Ranking nanobody variants against a YrzI family small protein

The target is a small protein of the YrzI family, or possibly one domain of it. The site is a largely helical surface with both nonpolar and charged side chains, next to the target's C-terminal stretch.

Target sequence: MSLLFKFGLMKLSLESLERVKNDTENRIKDGLHSNNQTYIEDQTRKHQDILDELARRKQTTVVYTK

The binder is a nanobody (VHH) of 121 residues, with this starting sequence: EVQLVESGGGLVQPGGSLRLSCAASGFDLFFAPMYWVRQAPGKGLEWVSEILNTTGTTKYPDSVKGRFTISRDNAKNTLYLQMNSLRPEDTAVYYCAKGLGGQGPLQYDYRGQGTLVTVSS

Predicted starting complex, target first:
């Protein structure tokens, strides 16, 4: 399931990816307001995948390994 | 534009405490993984704490675990580092950093100017 979602993100334009990010953030806010923990957890995983795809597209200046 | 401004550093005796602040602007701190990193004189950067986006799960290396606590105040868009039981080896410039990815290796795209912490008698 998450592999299909991740592949879908890779195909989006940067503009579309940013819109999906904003939509996911709004869904998390809505979930917090309605106290729906399962929904928040699902949207948070999607949010993390979106951040990872954005990071993949950027040139990062520092990578720190623990 | 993203800005991070650290404050709260200073001179403190061993065993003392300090609380560092990082005022964030240009992004919502709740939705970013955030880090504290430090650089001791003549040394490279060392990760000292992390707080994950949304969930707020925290992590620490063994060198500071139990002594340092990262936290955030989303209403003020501010990150904190509470440092207790300070030791001379904690002397460093401390930076807050805005993370890039949700998982995987530590990566950041913005870092503040830093705040100096000196632990000495």

All structures and binding changes here are computed predictions, not laboratory measurements. Numbering runs sequentially along each chain and follows no antibody scheme.

At the start, Phe30 in the binder's CDR1 loop rests on target Leu32, while Phe31 lies against Glu25, Ile28, Lys29 and His47. CDR2 hydrogen-bonds to target Thr44 and His47. CDR3 reaches from target Gln48 to Tyr64, and its Asp109 forms a salt bridge with target Lys58. Binder Trp47 and Glu50 meet the C-terminal stretch. Every substitution below is in the binder, and each mutant is made from the best design so far.

Problem: What is the expected binding outcome of N53Y relative to the starting design?

Solution: Binding is likely impaired. Asn53 in CDR2 hydrogen-bonds to target His47 and lies against Leu51, whereas the mutant cannot be placed reliably on the target. The tyrosine ring may be too bulky for this spot. The starting design stays.

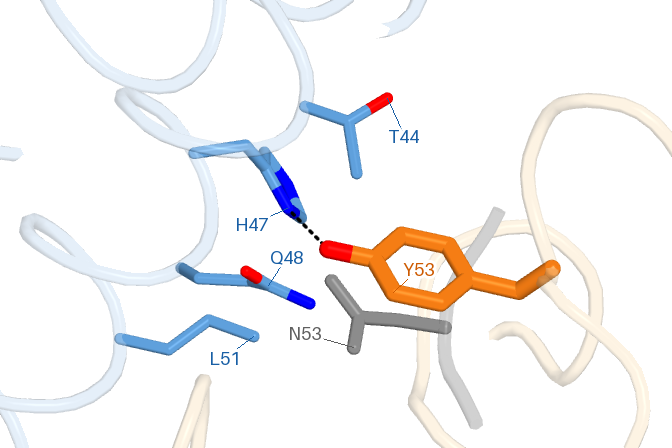
N53Y, with the old side chain gray, the new one orange, and target Thr44, His47, Gln48 and Leu51 blue. Each close-up shows one of several predicted models, with close polar atoms joined by dashes; the text goes by what most predictions agree on, which may be fewer bonds.

Problem: Would Q103S hurt how this binder sticks to the target?

Solution: No, it likely has no real effect. Gln103 in CDR3 has a hydrogen bond to target Gln48 and a backbone hydrogen bond to Asp52, while serine bonds only to Asp52. One polar arrangement seems about as useful as the other, and Gln103 stays.

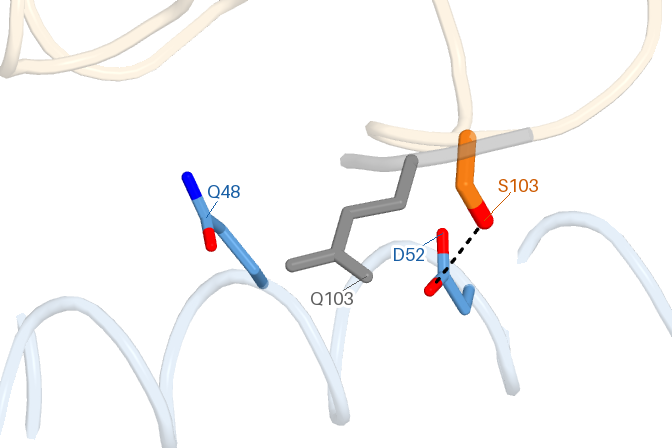
Q103S beside target Gln48 and Asp52.

Problem: How does predicted affinity change with T54V?

Solution: Predicted affinity rises. Thr54 in CDR2 hydrogen-bonds to target Thr44. Valine, similar in shape but with a methyl in place of the hydroxyl, instead nestles against both Ile28 and Thr44, which suggests that this patch prefers nonpolar contact. Elsewhere, binder Asn53 trades its contact with target Leu51 for a hydrogen bond to Gln48, and binder Gln103 loses its backbone bond to target Asp52. T54V is carried forward.

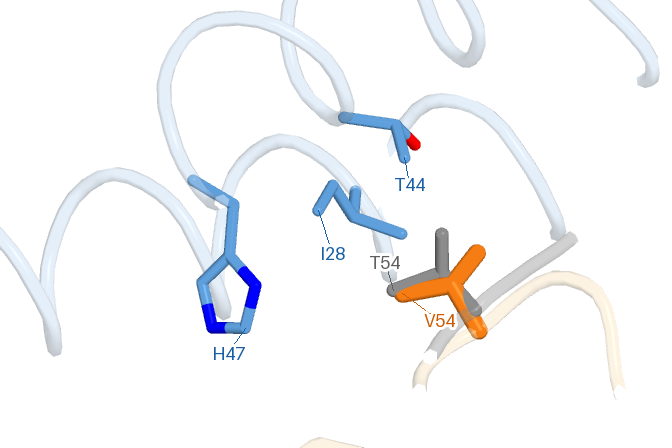
T54V beside target Ile28, Thr44 and His47.

Problem: Does the F31K mutant bind less or more avidly than the best design so far?

Solution: It is predicted to bind far less avidly. Phe31 in CDR1 sits among target Glu25, Ile28, Lys29 and His47, and with lysine no dependable binding arrangement emerges. A flexible, charged chain probably cannot replace the ring's broad packing surface, even with Glu25 nearby. Phe31 stays.

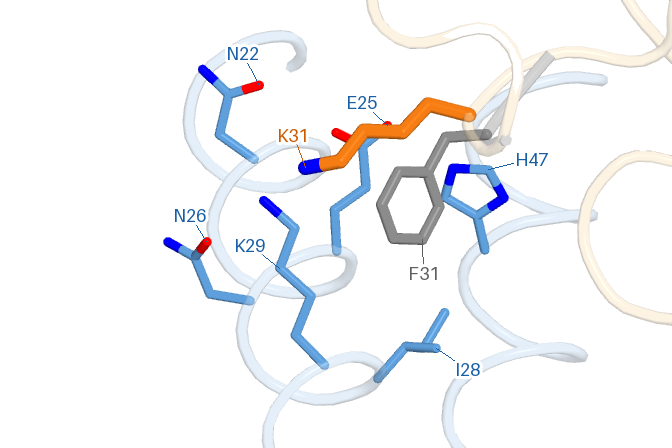
F31K overlaid on the earlier pose, near target Glu25, Ile28, Lys29 and His47.

Problem: What is the expected binding outcome of F31R relative to the best design so far?

Solution: Binding is likely to be severely impaired. Arginine replaces the same ring between target Ile28, His47 and their neighbours, and the binder's placement again becomes uncertain. Its flat but charged tip seems no better a stand-in for phenylalanine, and the mutant is dropped.

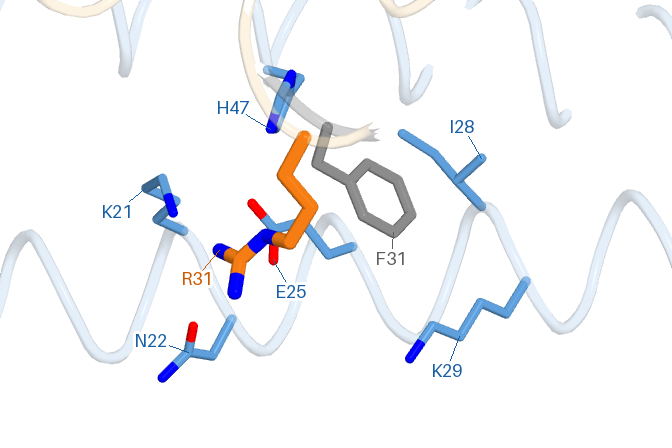
F31R overlaid on the earlier pose, near target Glu25, Ile28, Lys29 and His47.

Problem: Would G104Y hurt how this binder sticks to the target?

Solution: No, little change is expected. Gly104 in CDR3 has no consistent contact, while tyrosine lies against target Asp52, Ala55 and Arg56. Binder Gln103 gains packing and a backbone bond with target Asp52, but binder Asn53 loses its bond to target Gln48. The gains and losses may cancel, so added contact is no guarantee of a better design. Gly104 stays.

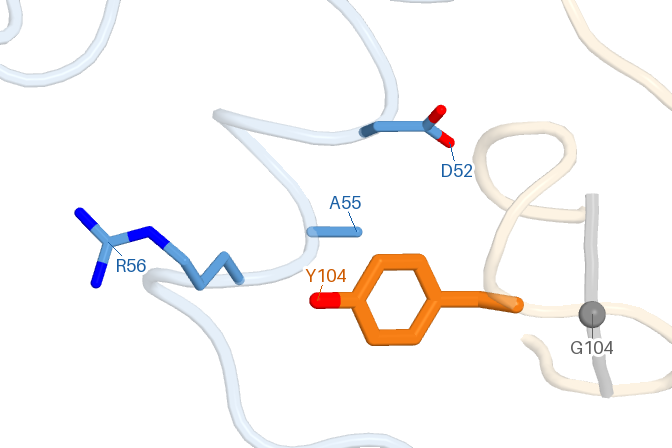
G104Y beside target Asp52, Ala55 and Arg56.

Problem: How does predicted affinity change with V54S?

Solution: Predicted affinity falls sharply. Val54 fits against target Ile28 and Thr44, whereas the serine mutant has no well-defined placement. Valine ranks above both threonine and serine, consistent with a patch that wants nonpolar bulk more than a hydroxyl. Val54 stays.

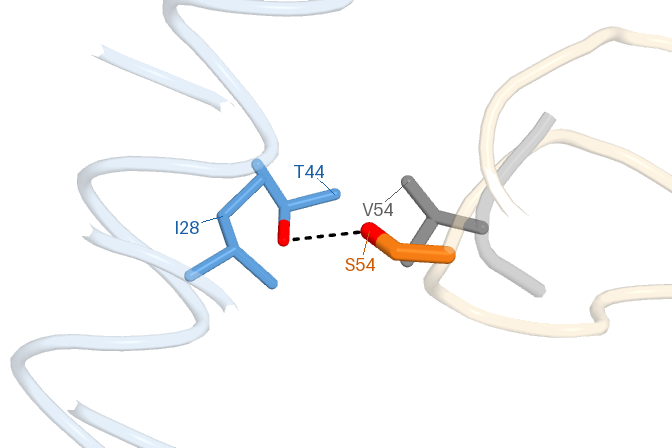
V54S beside target Ile28 and Thr44.

Problem: Does the P105L mutant bind less or more avidly than the best design so far?

Solution: It is expected to bind about equally avidly. Pro105 in CDR3 only grazes target Val62, and leucine finds no lasting partner, so this side chain probably contributes little. Binder Asn53 loses its bond to target Gln48 at no evident cost. Pro105 stays.

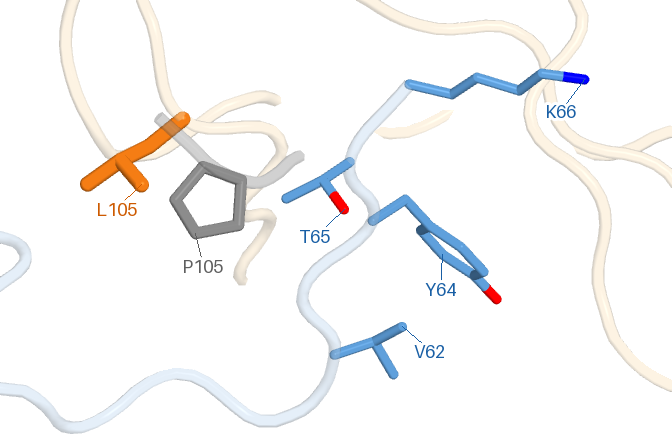
P105L beside target Val62, Tyr64, Thr65 and Lys66.

Problem: What is the expected binding outcome of G101Y relative to the best design so far?

Solution: Binding is likely much weaker. Gly101 in CDR3 lightly brushes target Leu51, Asp52 and Ala55, and the mutant yields no trustworthy complex. There may be no room for a ring so close to the helix, or the loop may need glycine's backbone freedom. Gly101 stays.

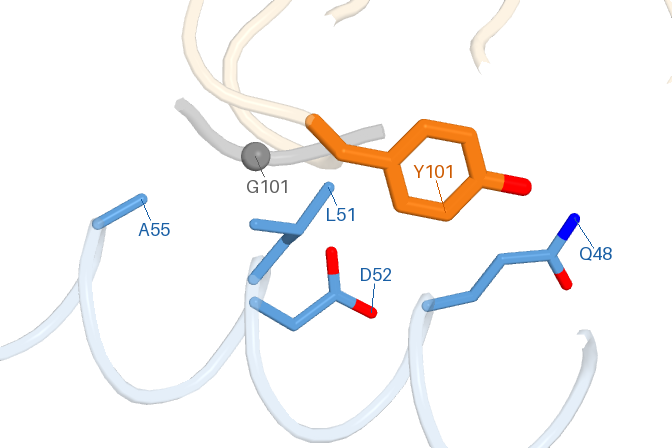
G101Y beside target Gln48, Leu51, Asp52 and Ala55.

Problem: Would Y108L hurt how this binder sticks to the target?

Solution: No, it is predicted to make little difference. In the best design so far, Tyr108 of CDR3 rests on target Thr61 and Val63 and shares a backbone-to-backbone hydrogen bond with Thr61. Leucine only skims Thr61, which suggests that those contacts are dispensable. Tyr108 stays.

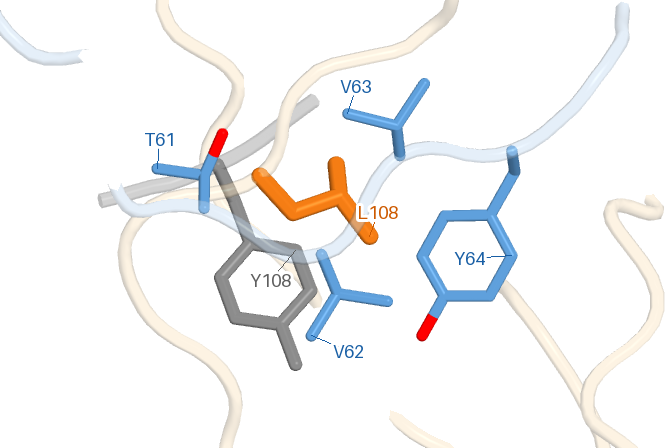
Y108L beside target Thr61, Val62, Val63 and Tyr64.

Problem: How does predicted affinity change with N53A?

Solution: Predicted affinity rises. Asn53 hydrogen-bonds to target His47 and Gln48, while alanine makes only faint contact with His47 and Leu51. The contacts alone do not explain the gain. A small side chain may simply fit more easily, which would agree with the tyrosine result here. N53A is carried forward with T54V.

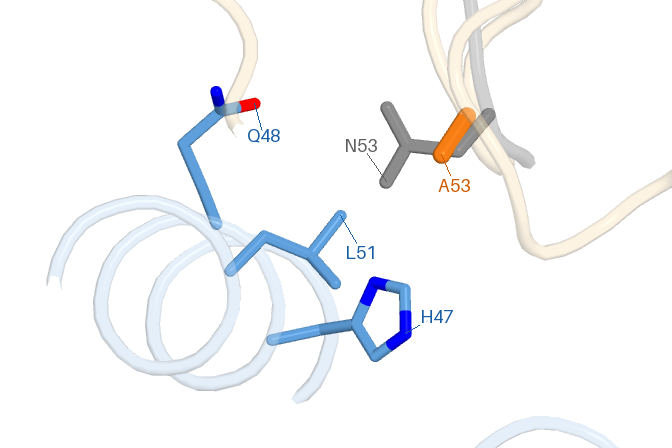
N53A beside target His47, Gln48 and Leu51.

Problem: With Ala53 in place, does the F31K mutant bind less or more avidly than the best design so far?

Solution: It is predicted to bind far less avidly. Phe31 still lies among target Glu25, Ile28, Lys29 and His47, and lysine again leaves the complex poorly defined. The change in CDR2 apparently does not relieve the need for this ring, which stays.

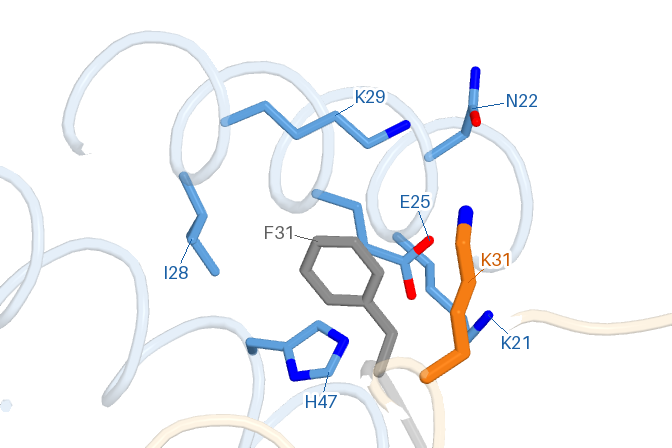
F31K overlaid on the earlier pose, near target Lys21, Glu25, Ile28, Lys29 and His47.

Problem: What is the expected binding outcome of F31Q/A53V relative to the best design so far?

Solution: Binding is likely to be greatly impaired. The pair replaces both the ring that covers target Ile28 and its neighbours and the alanine that brushes target His47 and Leu51, and no reliable arrangement results. The other Phe31 mutants make loss of the ring a plausible cause, but valine could also crowd position 53, and the effects cannot be separated. Neither substitution is kept.

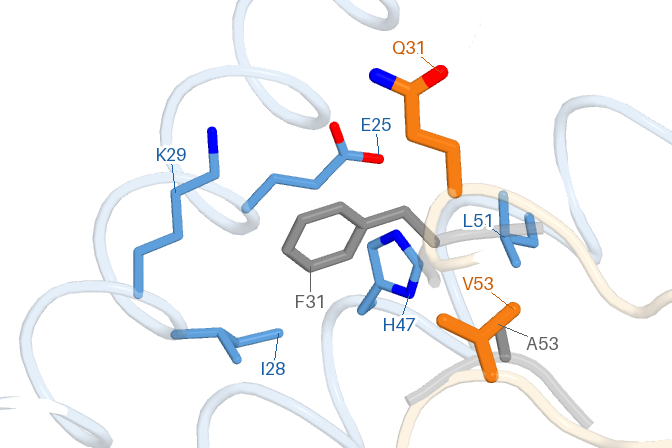
F31Q/A53V overlaid on the earlier pose, near target Glu25, Ile28, Lys29, His47 and Leu51.

Problem: Would Y108R hurt how this binder sticks to the target?

Solution: Yes, it is predicted to hurt badly. Tyr108 now rests on target Val63, whereas arginine just reaches Lys58 and the binder shifts. Binder Pro33, Leu100 and Gly102 gain contacts with target Leu51, Leu54 and Lys21, respectively, but binder Asp109 loses its salt bridge to target Lys58. A positive charge near that lysine may upset the pairing. Tyr108 stays.

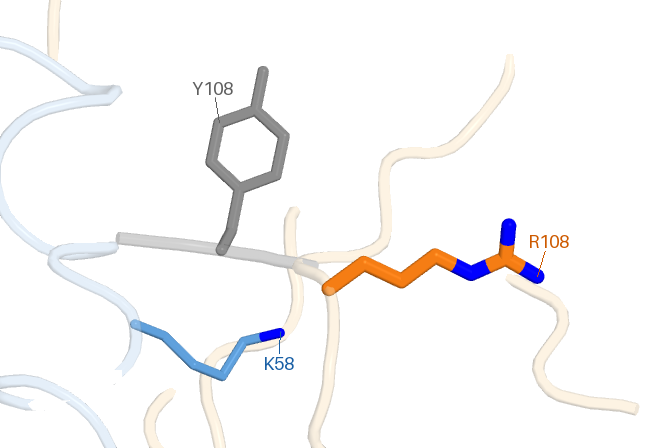
Y108R near target Lys58, with the old binder overlaid on the new pose.

Problem: How does predicted affinity change with Y108F?

Solution: Predicted affinity holds steady. The ring's contact moves from target Val63 to Val62, and the hydroxyl appears unnecessary. Binder Glu50 gains packing and a salt bridge with target Lys66, and binder Gln103 gains a backbone bond to target Asp52, without net benefit. Tyr108 stays.

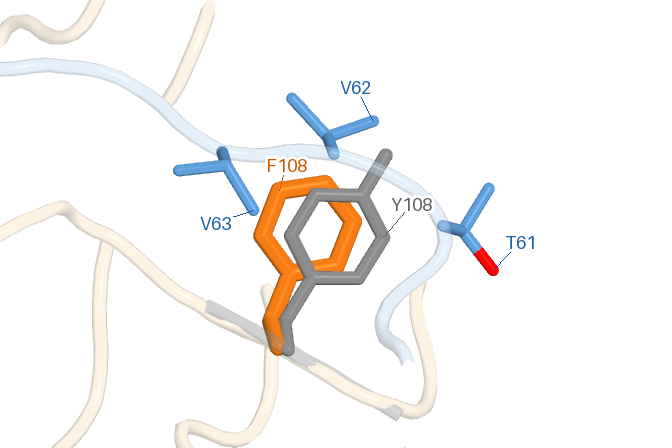
Y108F beside target Thr61, Val62 and Val63.

Problem: Does the G102S/Q103G mutant bind less or more avidly than the best design so far?

Solution: It is predicted to bind more avidly. In CDR3, Ser102 keeps glycine's backbone bond to target Asp52, adds a side-chain hydrogen bond to it, and lies against Gln48. Gln103 only brushes those two target residues, and Gly103 has no consistent contact. A hydroxyl suits the aspartate, and glycine may ease the loop's turn, but neither substitution is tested alone. Both are carried forward.

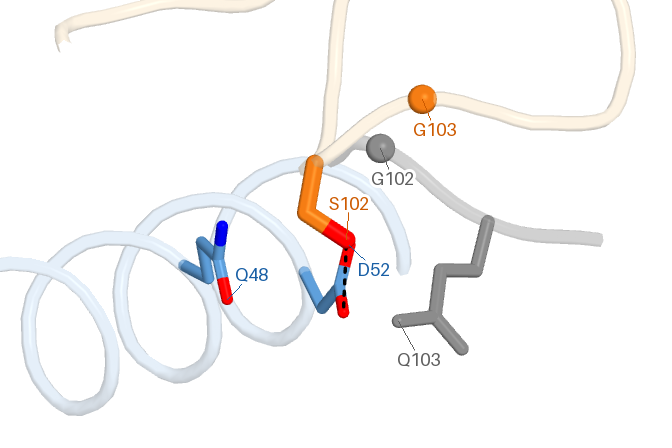
G102S/Q103G beside target Gln48 and Asp52.

The best design overall is N53A/T54V/G102S/Q103G. It ranks far above the start in predicted binding, and its interface is modelled with moderate confidence.

Final sequence: EVQLVESGGGLVQPGGSLRLSCAASGFDLFFAPMYWVRQAPGKGLEWVSEILAVTGTTKYPDSVKGRFTISRDNAKNTLYLQMNSLRPEDTAVYYCAKGLGSGGPLQYDYRGQGTLVTVSS

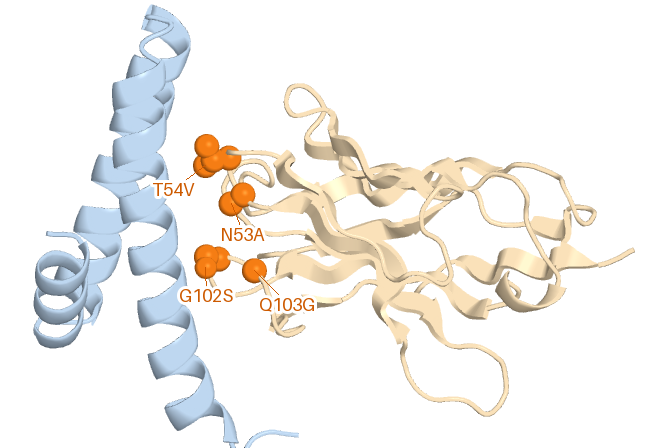
The whole final complex, with the target pale blue, the binder pale orange, and side chains that differ from the start as orange spheres.

The predictions favor a binder that grips the target's helices with all three loops. In CDR1, Phe30 covers target Leu32, and the aromatic Phe31 sits among Glu25, Ile28, Lys29 and His47. In CDR2, they favor a small residue at 53 and nonpolar valine at 54, against target Ile28 and Thr44. In CDR3, they favor glycine at 101 and the Ser102 and Gly103 pair, with serine bonding to target Asp52. Binder Leu100 and Gln107 rest on target Lys58 and Gln59, respectively, and the acidic Asp109 pairs with Lys58, although these three binder positions, like Phe30, are never varied.

Binder positions 104 and 105 tolerate the larger side chains tried, and 108 accepts leucine or phenylalanine, all without predicted gain. The predictions argue against a positive charge at 31 or 108, a bulky ring at 53 or 101, and a small polar side chain at 54.